Binder mutations against a Maribacter TerB family protein

The target is a TerB family tellurite resistance protein from Maribacter sp.

Target sequence: MENIKEKLHHNLGKLFYAVAMADKKIEVEEITVFKTEIRNRWGDPDVKQNELAVKGHHEIINVFTQLQAITAESDSCFNEFSEFYNEHKNLFSTDIKKRIWNTAQAIALSFAHKNKSELILLAKLKILLEK

Starting minibinder sequence: NEEIKKIEEKLDKLFERLQKLFGKYDELWDKLIELGDEGARKEIKKVVGEIKEVLEEIEELEAELAKLKAAQ

Predicted complex (target, then binder):
Amino acid sequence: MENIKEKLHHNLGKLFYAVAMADKKIEVEEITVFKTEIRNRWGDPDVKQNELAVKGHHEIINVFTQLQAITAESDSCFNEFSEFYNEHKNLFSTDIKKRIWNTAQAIALSFAHKNKSELILLAKLKILLEK
Amino acid sequence: NEEIKKIEEKLDKLFERLQKLFGKYDELWDKLIELGDEGARKEIKKVVGEIKEVLEEIEELEAELAKLKAAQ
Repeated sequence: MENIKEKLHHNLGKLFYAVAMADKKIEVEEITVFKTEIRNRWGDPDVKQNELAVKGHHEIINVFTQLQAITAESDSCFNEFSEFYNEHKNLFSTDIKKRIWNTAQAIALSFAHKNKSELILLAKLKILLEK
Repeated sequence: NEEIKKIEEKLDKLFERLQKLFGKYDELWDKLIELGDEGARKEIKKVVGEIKEVLEEIEELEAELAKLKAAQ
């Protein structure tokens, strides 16, 4: 349970990096906005939140930061998340899928200069989550 | 060039439609979850199919646009 929960958050870091890096550039100020969104949606909440989302923000942000440091390719990171999703579909309840989608949209809106590339990636994500 | 401009205009409309489809999907998902409206499942499948079609057309036009720009 906890090992697979950490793997979920690890692969969410890859997904959210792929969204942020869709147009191949991340500005420094956008990193601060990203961290705030992740803490709000995957942070250290009261007892009322989904247990798979609880305390995920540290791992998500750590993975994002590592991928940014090496300038990882957006498409590669999305494909790694897609493989994890297809192997572990049972982890992705409707609540988790909605949380993932809302987070990805918030990242895309925060990175205004990436509208078209981000929309293409969001379309691919939507299709993936409905498999 | 006139051909490039026409393709860019088509792409703008397709991206607008894609954004509207995202909104329609979110509305249908809310109906399914909050109202228990099982009819929404059929509509969600339809919207996902439309998203696939729009994405395919976008990818085709982006490829055509790239060829035209490379030939300049």

All structures and binding outcomes described here are computed predictions, and none has been tested by experiment.

The first design carries I33V in the binder's first helix, where the isoleucine rests against target T94. Predicted binding is unchanged from the starting sequence, which remains the baseline. The valine lies against target K98 instead, so one small contact appears to replace another.

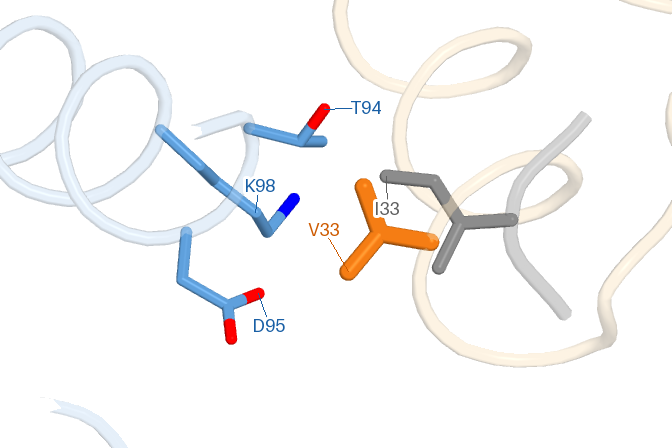
I33V near target T94, D95 and K98, with the old side chain in gray, the new one in orange and target residues in blue. These views use one predicted model apiece and draw its polar contacts as dashes; the text counts only contacts that most of the models share.

L55W alters the binder's second helix at a leucine that packs against target I120, A123 and K124. Computed binding goes down sharply, and no reliable complex can be modelled. The indole ring is probably too bulky for a space that leucine already fills.

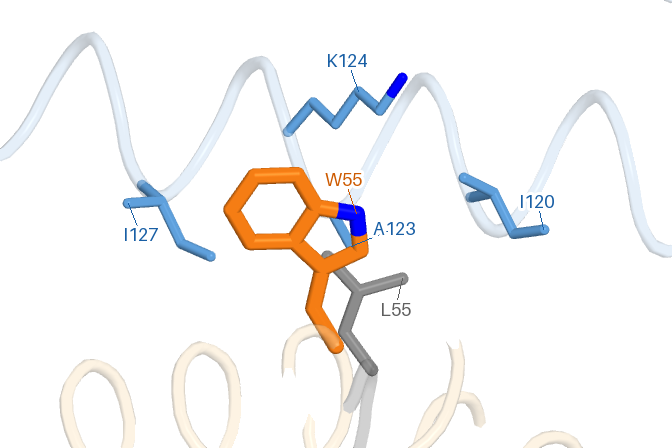
L55W beside target I120, A123, K124 and I127.

F22Y+I51E+L55I changes three hydrophobic binder residues. F22 touches target W101, L119, L122 and A123, I51 touches A123 and I127, and L55 touches I120, A123 and K124. The combination is predicted to be severely damaging and leaves the binder's placement uncertain. A hydroxyl or a charge could be costly to bury on this nonpolar surface, and isoleucine branches differently from leucine, but the effects cannot be separated.

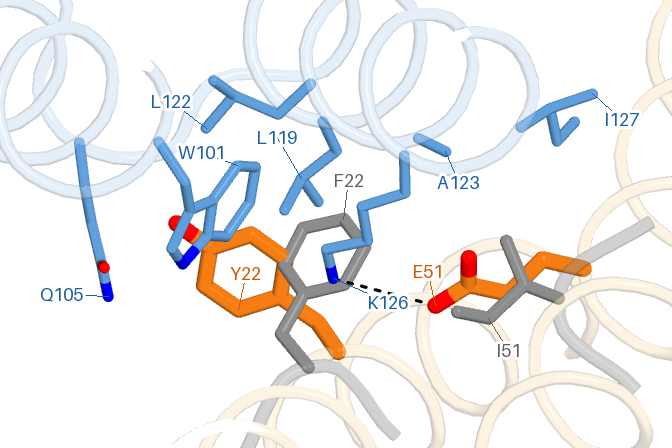
F22Y and I51E with target W101, L119, L122, A123 and I127 among the surrounding residues.

E59I replaces a glutamate in the second helix that forms a salt bridge with target K124. The mutation is predicted to be tolerated, without improving on the baseline. Isoleucine makes no lasting contact with the target, which suggests that the ion pair contributes little.

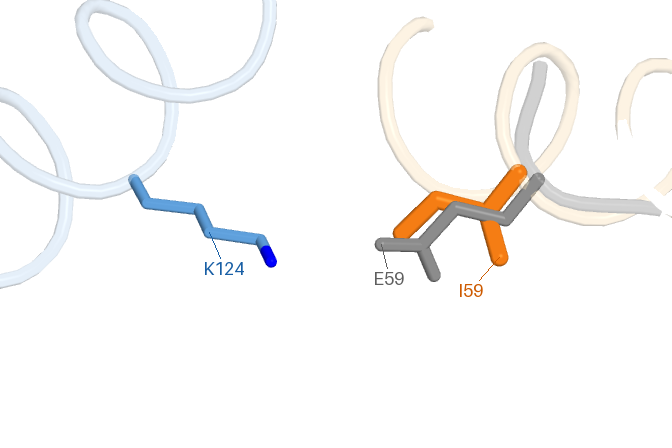
E59I next to target K124.

In F22Y+D26A+I44E, the F22 ring is again altered where it meets target W101, L119, L122 and A123. Binder D26 hydrogen bonds to target W101 and pairs with K126, while binder I44 only grazes E130. The predicted effect is strongly negative, with no dependable binding mode. F22Y is common to two heavy losses and is therefore suspect, although removing the polar group at 26 or adding a carboxylate near target E130 could also be responsible.

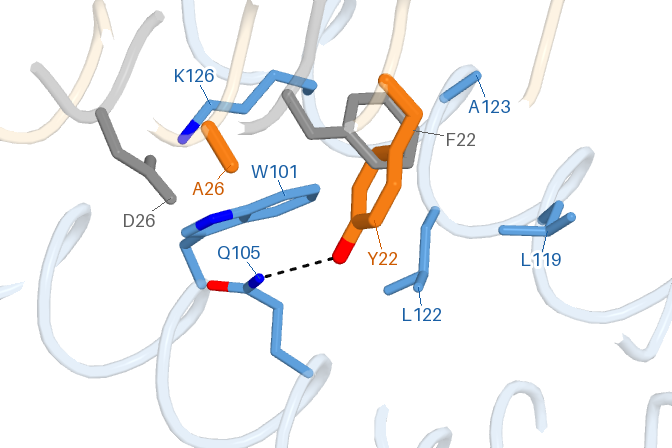
F22Y and D26A near target W101, Q105, L119, L122, A123 and K126.

The design Y25F+D26N+E57R starts from a binder tyrosine that lies along target K126 and E130 and hydrogen bonds to the latter. D26 engages target W101 and K126, and E57 has no regular partner on the target. Computed binding stays level, and the baseline is kept. F25 retains the packing without the hydrogen bond, N26 gives up the salt bridge but hydrogen bonds to target W101 and Q105, and R57 remains uninvolved. The lost polar contacts may be minor or may be offset by the new one.

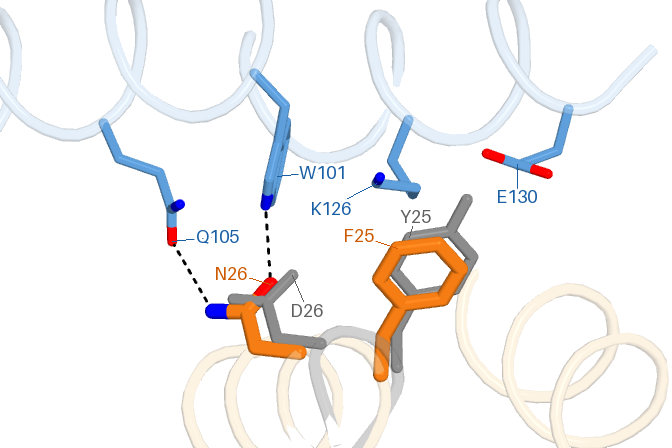
Y25F and D26N facing target W101, Q105, K126 and E130.

W29S removes a large ring from the first helix, where it lies across target T94, K97 and K98. This mutation is expected to enhance affinity greatly, and the design becomes the baseline. Serine makes no persistent target contact, but binder Y25 gains a hydrogen bond to target K126. The tryptophan may have been a poor match for these polar residues, holding the helix away from a better position.

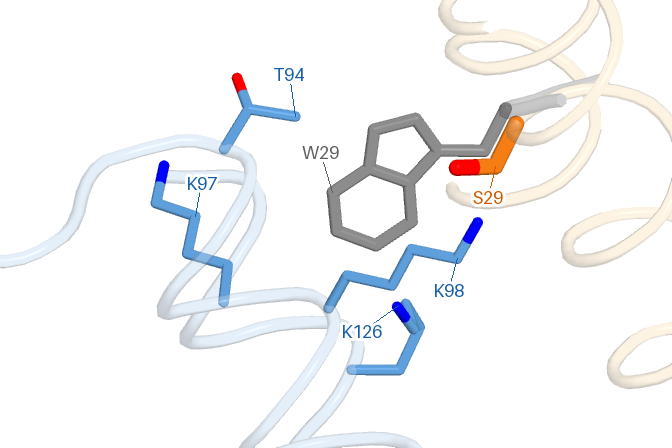
W29S with target T94, K97, K98 and K126.

E34D shortens an acidic side chain in the first helix that has no stable target contact. Predicted binding is unchanged, so the mutation is not retained. The aspartate also finds no partner, and the charge is conserved.

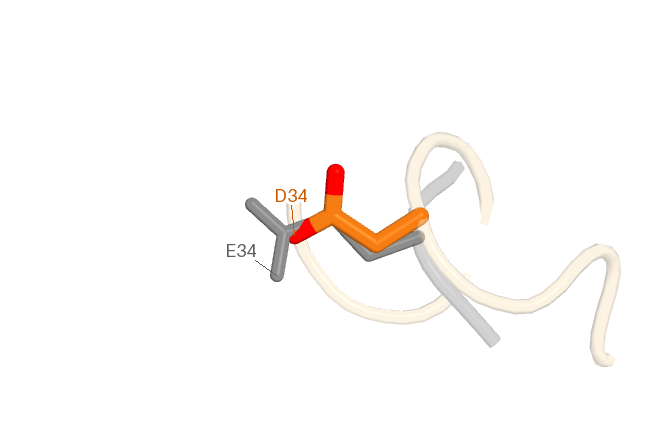
E34D, with no target residue near enough to be drawn.

F15Y+L18R+L55A involves both binder helices. F15 packs against target K116, L119 and I120, L18 against L119 and A123, and L55 against I120, A123 and K124. Predicted binding is drastically reduced, and the complex cannot be modelled with confidence. Arginine would bring a charge onto a hydrophobic patch, tyrosine adds a polar group, and alanine would leave a gap, so any of them could contribute.

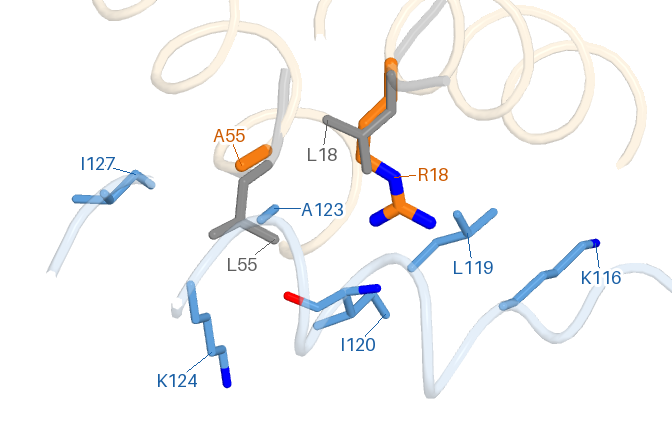
L55A and L18R, overlaid on the baseline pose, with target K116, L119, I120, A123, K124 and I127.

N1S+D26N+V54T combines two positions without steady target contacts, the binder's N terminus and V54 in the second helix, with D26, which in the current baseline hydrogen bonds to target W101 and Q105. Computed binding goes up, and this design is the new baseline, with W29S retained. N26 keeps both hydrogen bonds, S1 and T54 stay out of contact, and binder Y25 now also packs against target W101. That added packing may explain the gain, but no single mutation can be credited, particularly as D26N appeared earlier in a neutral combination.

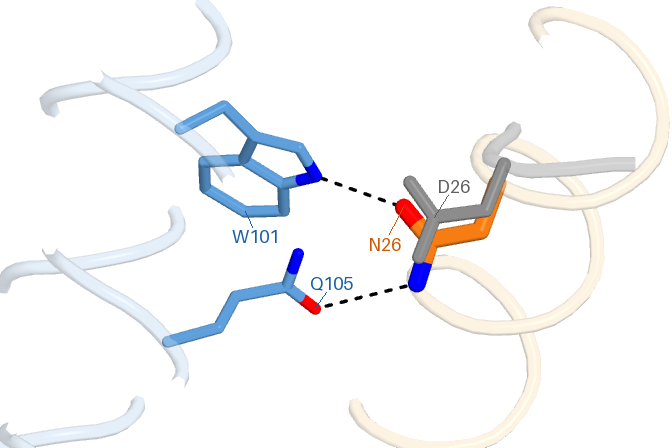
D26N beside target W101 and Q105.

K52R exchanges one basic residue for another in the second helix, where the lysine leans on target I127. The predicted effect is neutral, and the baseline stands. Arginine makes the same contact, presumably because both side chains offer a long aliphatic stem.

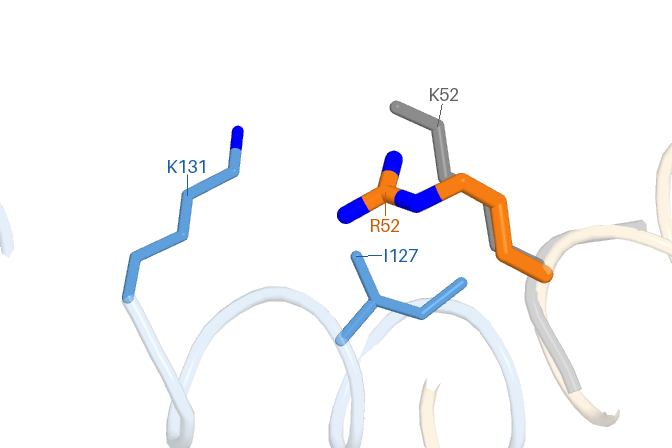
K52R near target I127 and K131.

In I33V+K52R+E53A, binder I33 now touches both T94 and K98 of the target, K52 touches I127, and E53 has no consistent contact. The set is predicted to be tolerated but brings no gain and is dropped. V33 keeps only K98, R52 stays on I127, and A53 remains free, suggesting that the contact with T94 is dispensable.

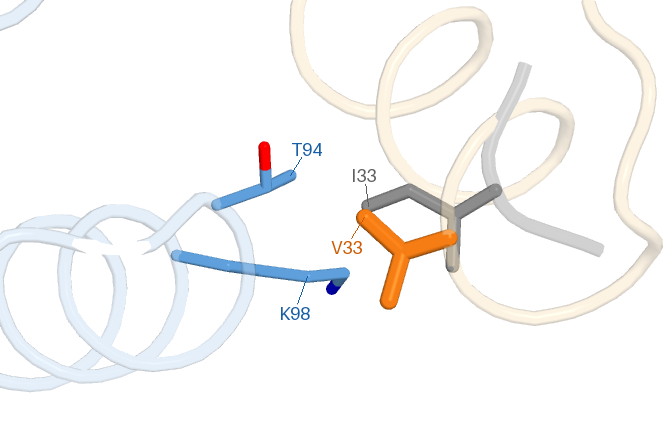
I33V with target T94 and K98.

E34D returns on the current baseline, in which the glutamate still lacks a target partner. Computed binding holds steady, and the mutation is left out. This time the aspartate forms a salt bridge with target K98, but an exposed ion pair competes with water and may add little.

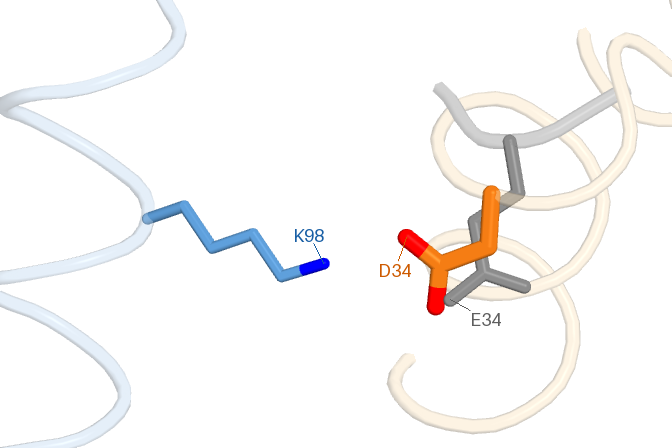
E34D next to target K98.

I58Q places an amide in the second helix where isoleucine packs against target I120. It is expected to reduce affinity. Glutamine still reaches I120, but binder L55 loses its contact with that residue and binder E59 loses its salt bridge with target K124. A polar side chain probably seats this end of the helix less snugly, and since the salt bridge was expendable earlier, the weakened packing is the likelier cause.

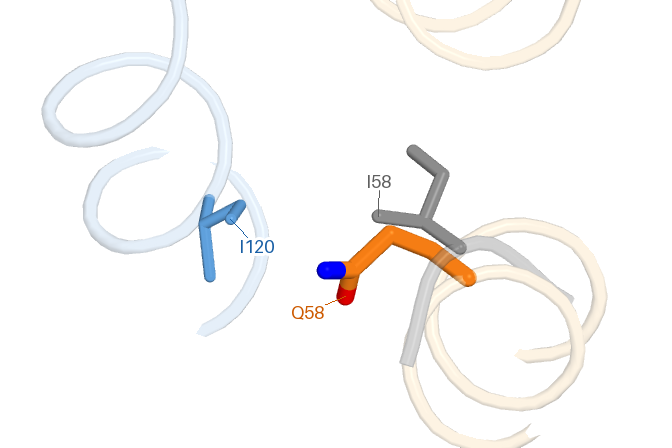
I58Q beside target I120.

I33V+K52R+E59L alters the binder residues that contact target T94 and K98, I127, and K124, respectively. Predicted binding is essentially the same, and the baseline is unchanged. V33 touches K98, R52 touches I127, and L59 merely brushes I120. As with E59I, the salt bridge can apparently be given up at little cost.

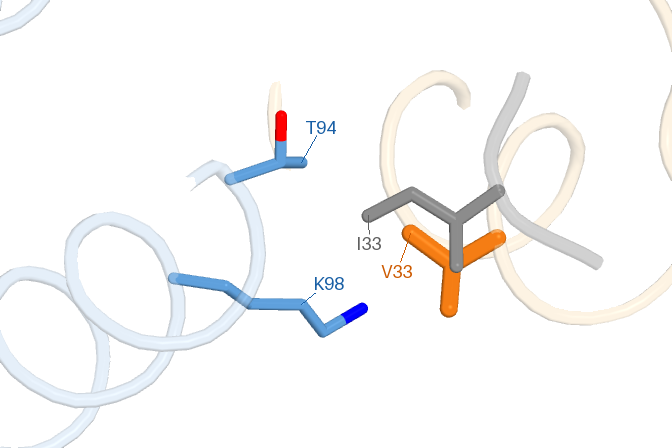
I33V near target T94 and K98.

I51Y introduces an aromatic ring in the second helix where isoleucine fits against target A123 and I127. The predicted effect is strongly negative, and no credible pose emerges. Together with the earlier design containing I51E, this suggests that the site needs a compact nonpolar side chain.

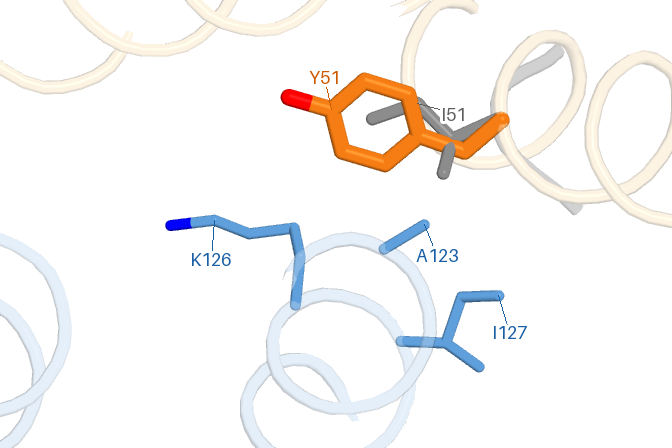
I51Y with target A123, K126 and I127.

E9A+Q19E+I33V lies entirely in the first helix. E9 makes no sustained target contact, Q19 rests on target L119, and I33 on T94 and K98. These mutations are predicted to be tolerated, with no advantage, and are not kept. A9 stays out of contact, V33 touches K98, and E19 still rests on L119, probably through its methylene groups with the charge left in solvent.

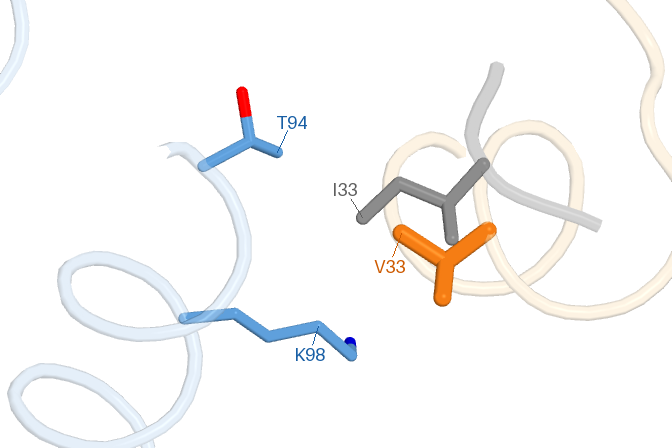
I33V alongside target T94 and K98.

The best design overall is N1S+D26N+W29S+V54T, which has a confidently modelled interface and much better predicted binding than the starting sequence.

Final sequence: SEEIKKIEEKLDKLFERLQKLFGKYNELSDKLIELGDEGARKEIKKVVGEIKETLEEIEELEAELAKLKAAQ

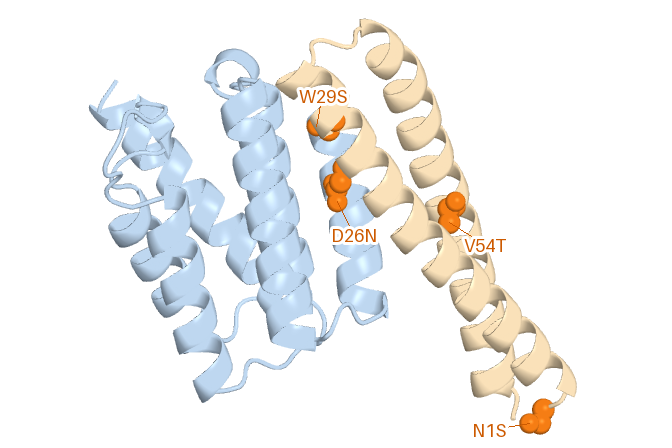
The final complex, with the target in pale blue, the binder in pale orange and side chains that differ from the start as orange spheres.

The predictions favor a binder that covers target L119, I120, L122, A123 and I127 with closely fitting hydrophobic side chains, supplied here by F15, L18, F22, I51, L55 and I58. Single mutations argue against large aromatics at 51 and 55 and a polar residue at 58. The case for preserving F15, L18 and F22 is less direct, since they were changed only in combinations.

Beside this core, the favored design has Y25 packing against target W101 and K126 and hydrogen bonding to K126 and E130, although its hydroxyl may be dispensable, and N26 hydrogen bonding to W101 and Q105. At 29, a small serine is strongly preferred to tryptophan opposite target T94, K97 and K98. Binder positions 19, 33, 34, 52 and 59 accept the substitutions tried, and gaining or losing a salt bridge at 34 or 59 makes little predicted difference. The main things to avoid are extra bulk or polarity in the hydrophobic core and a tryptophan at 29.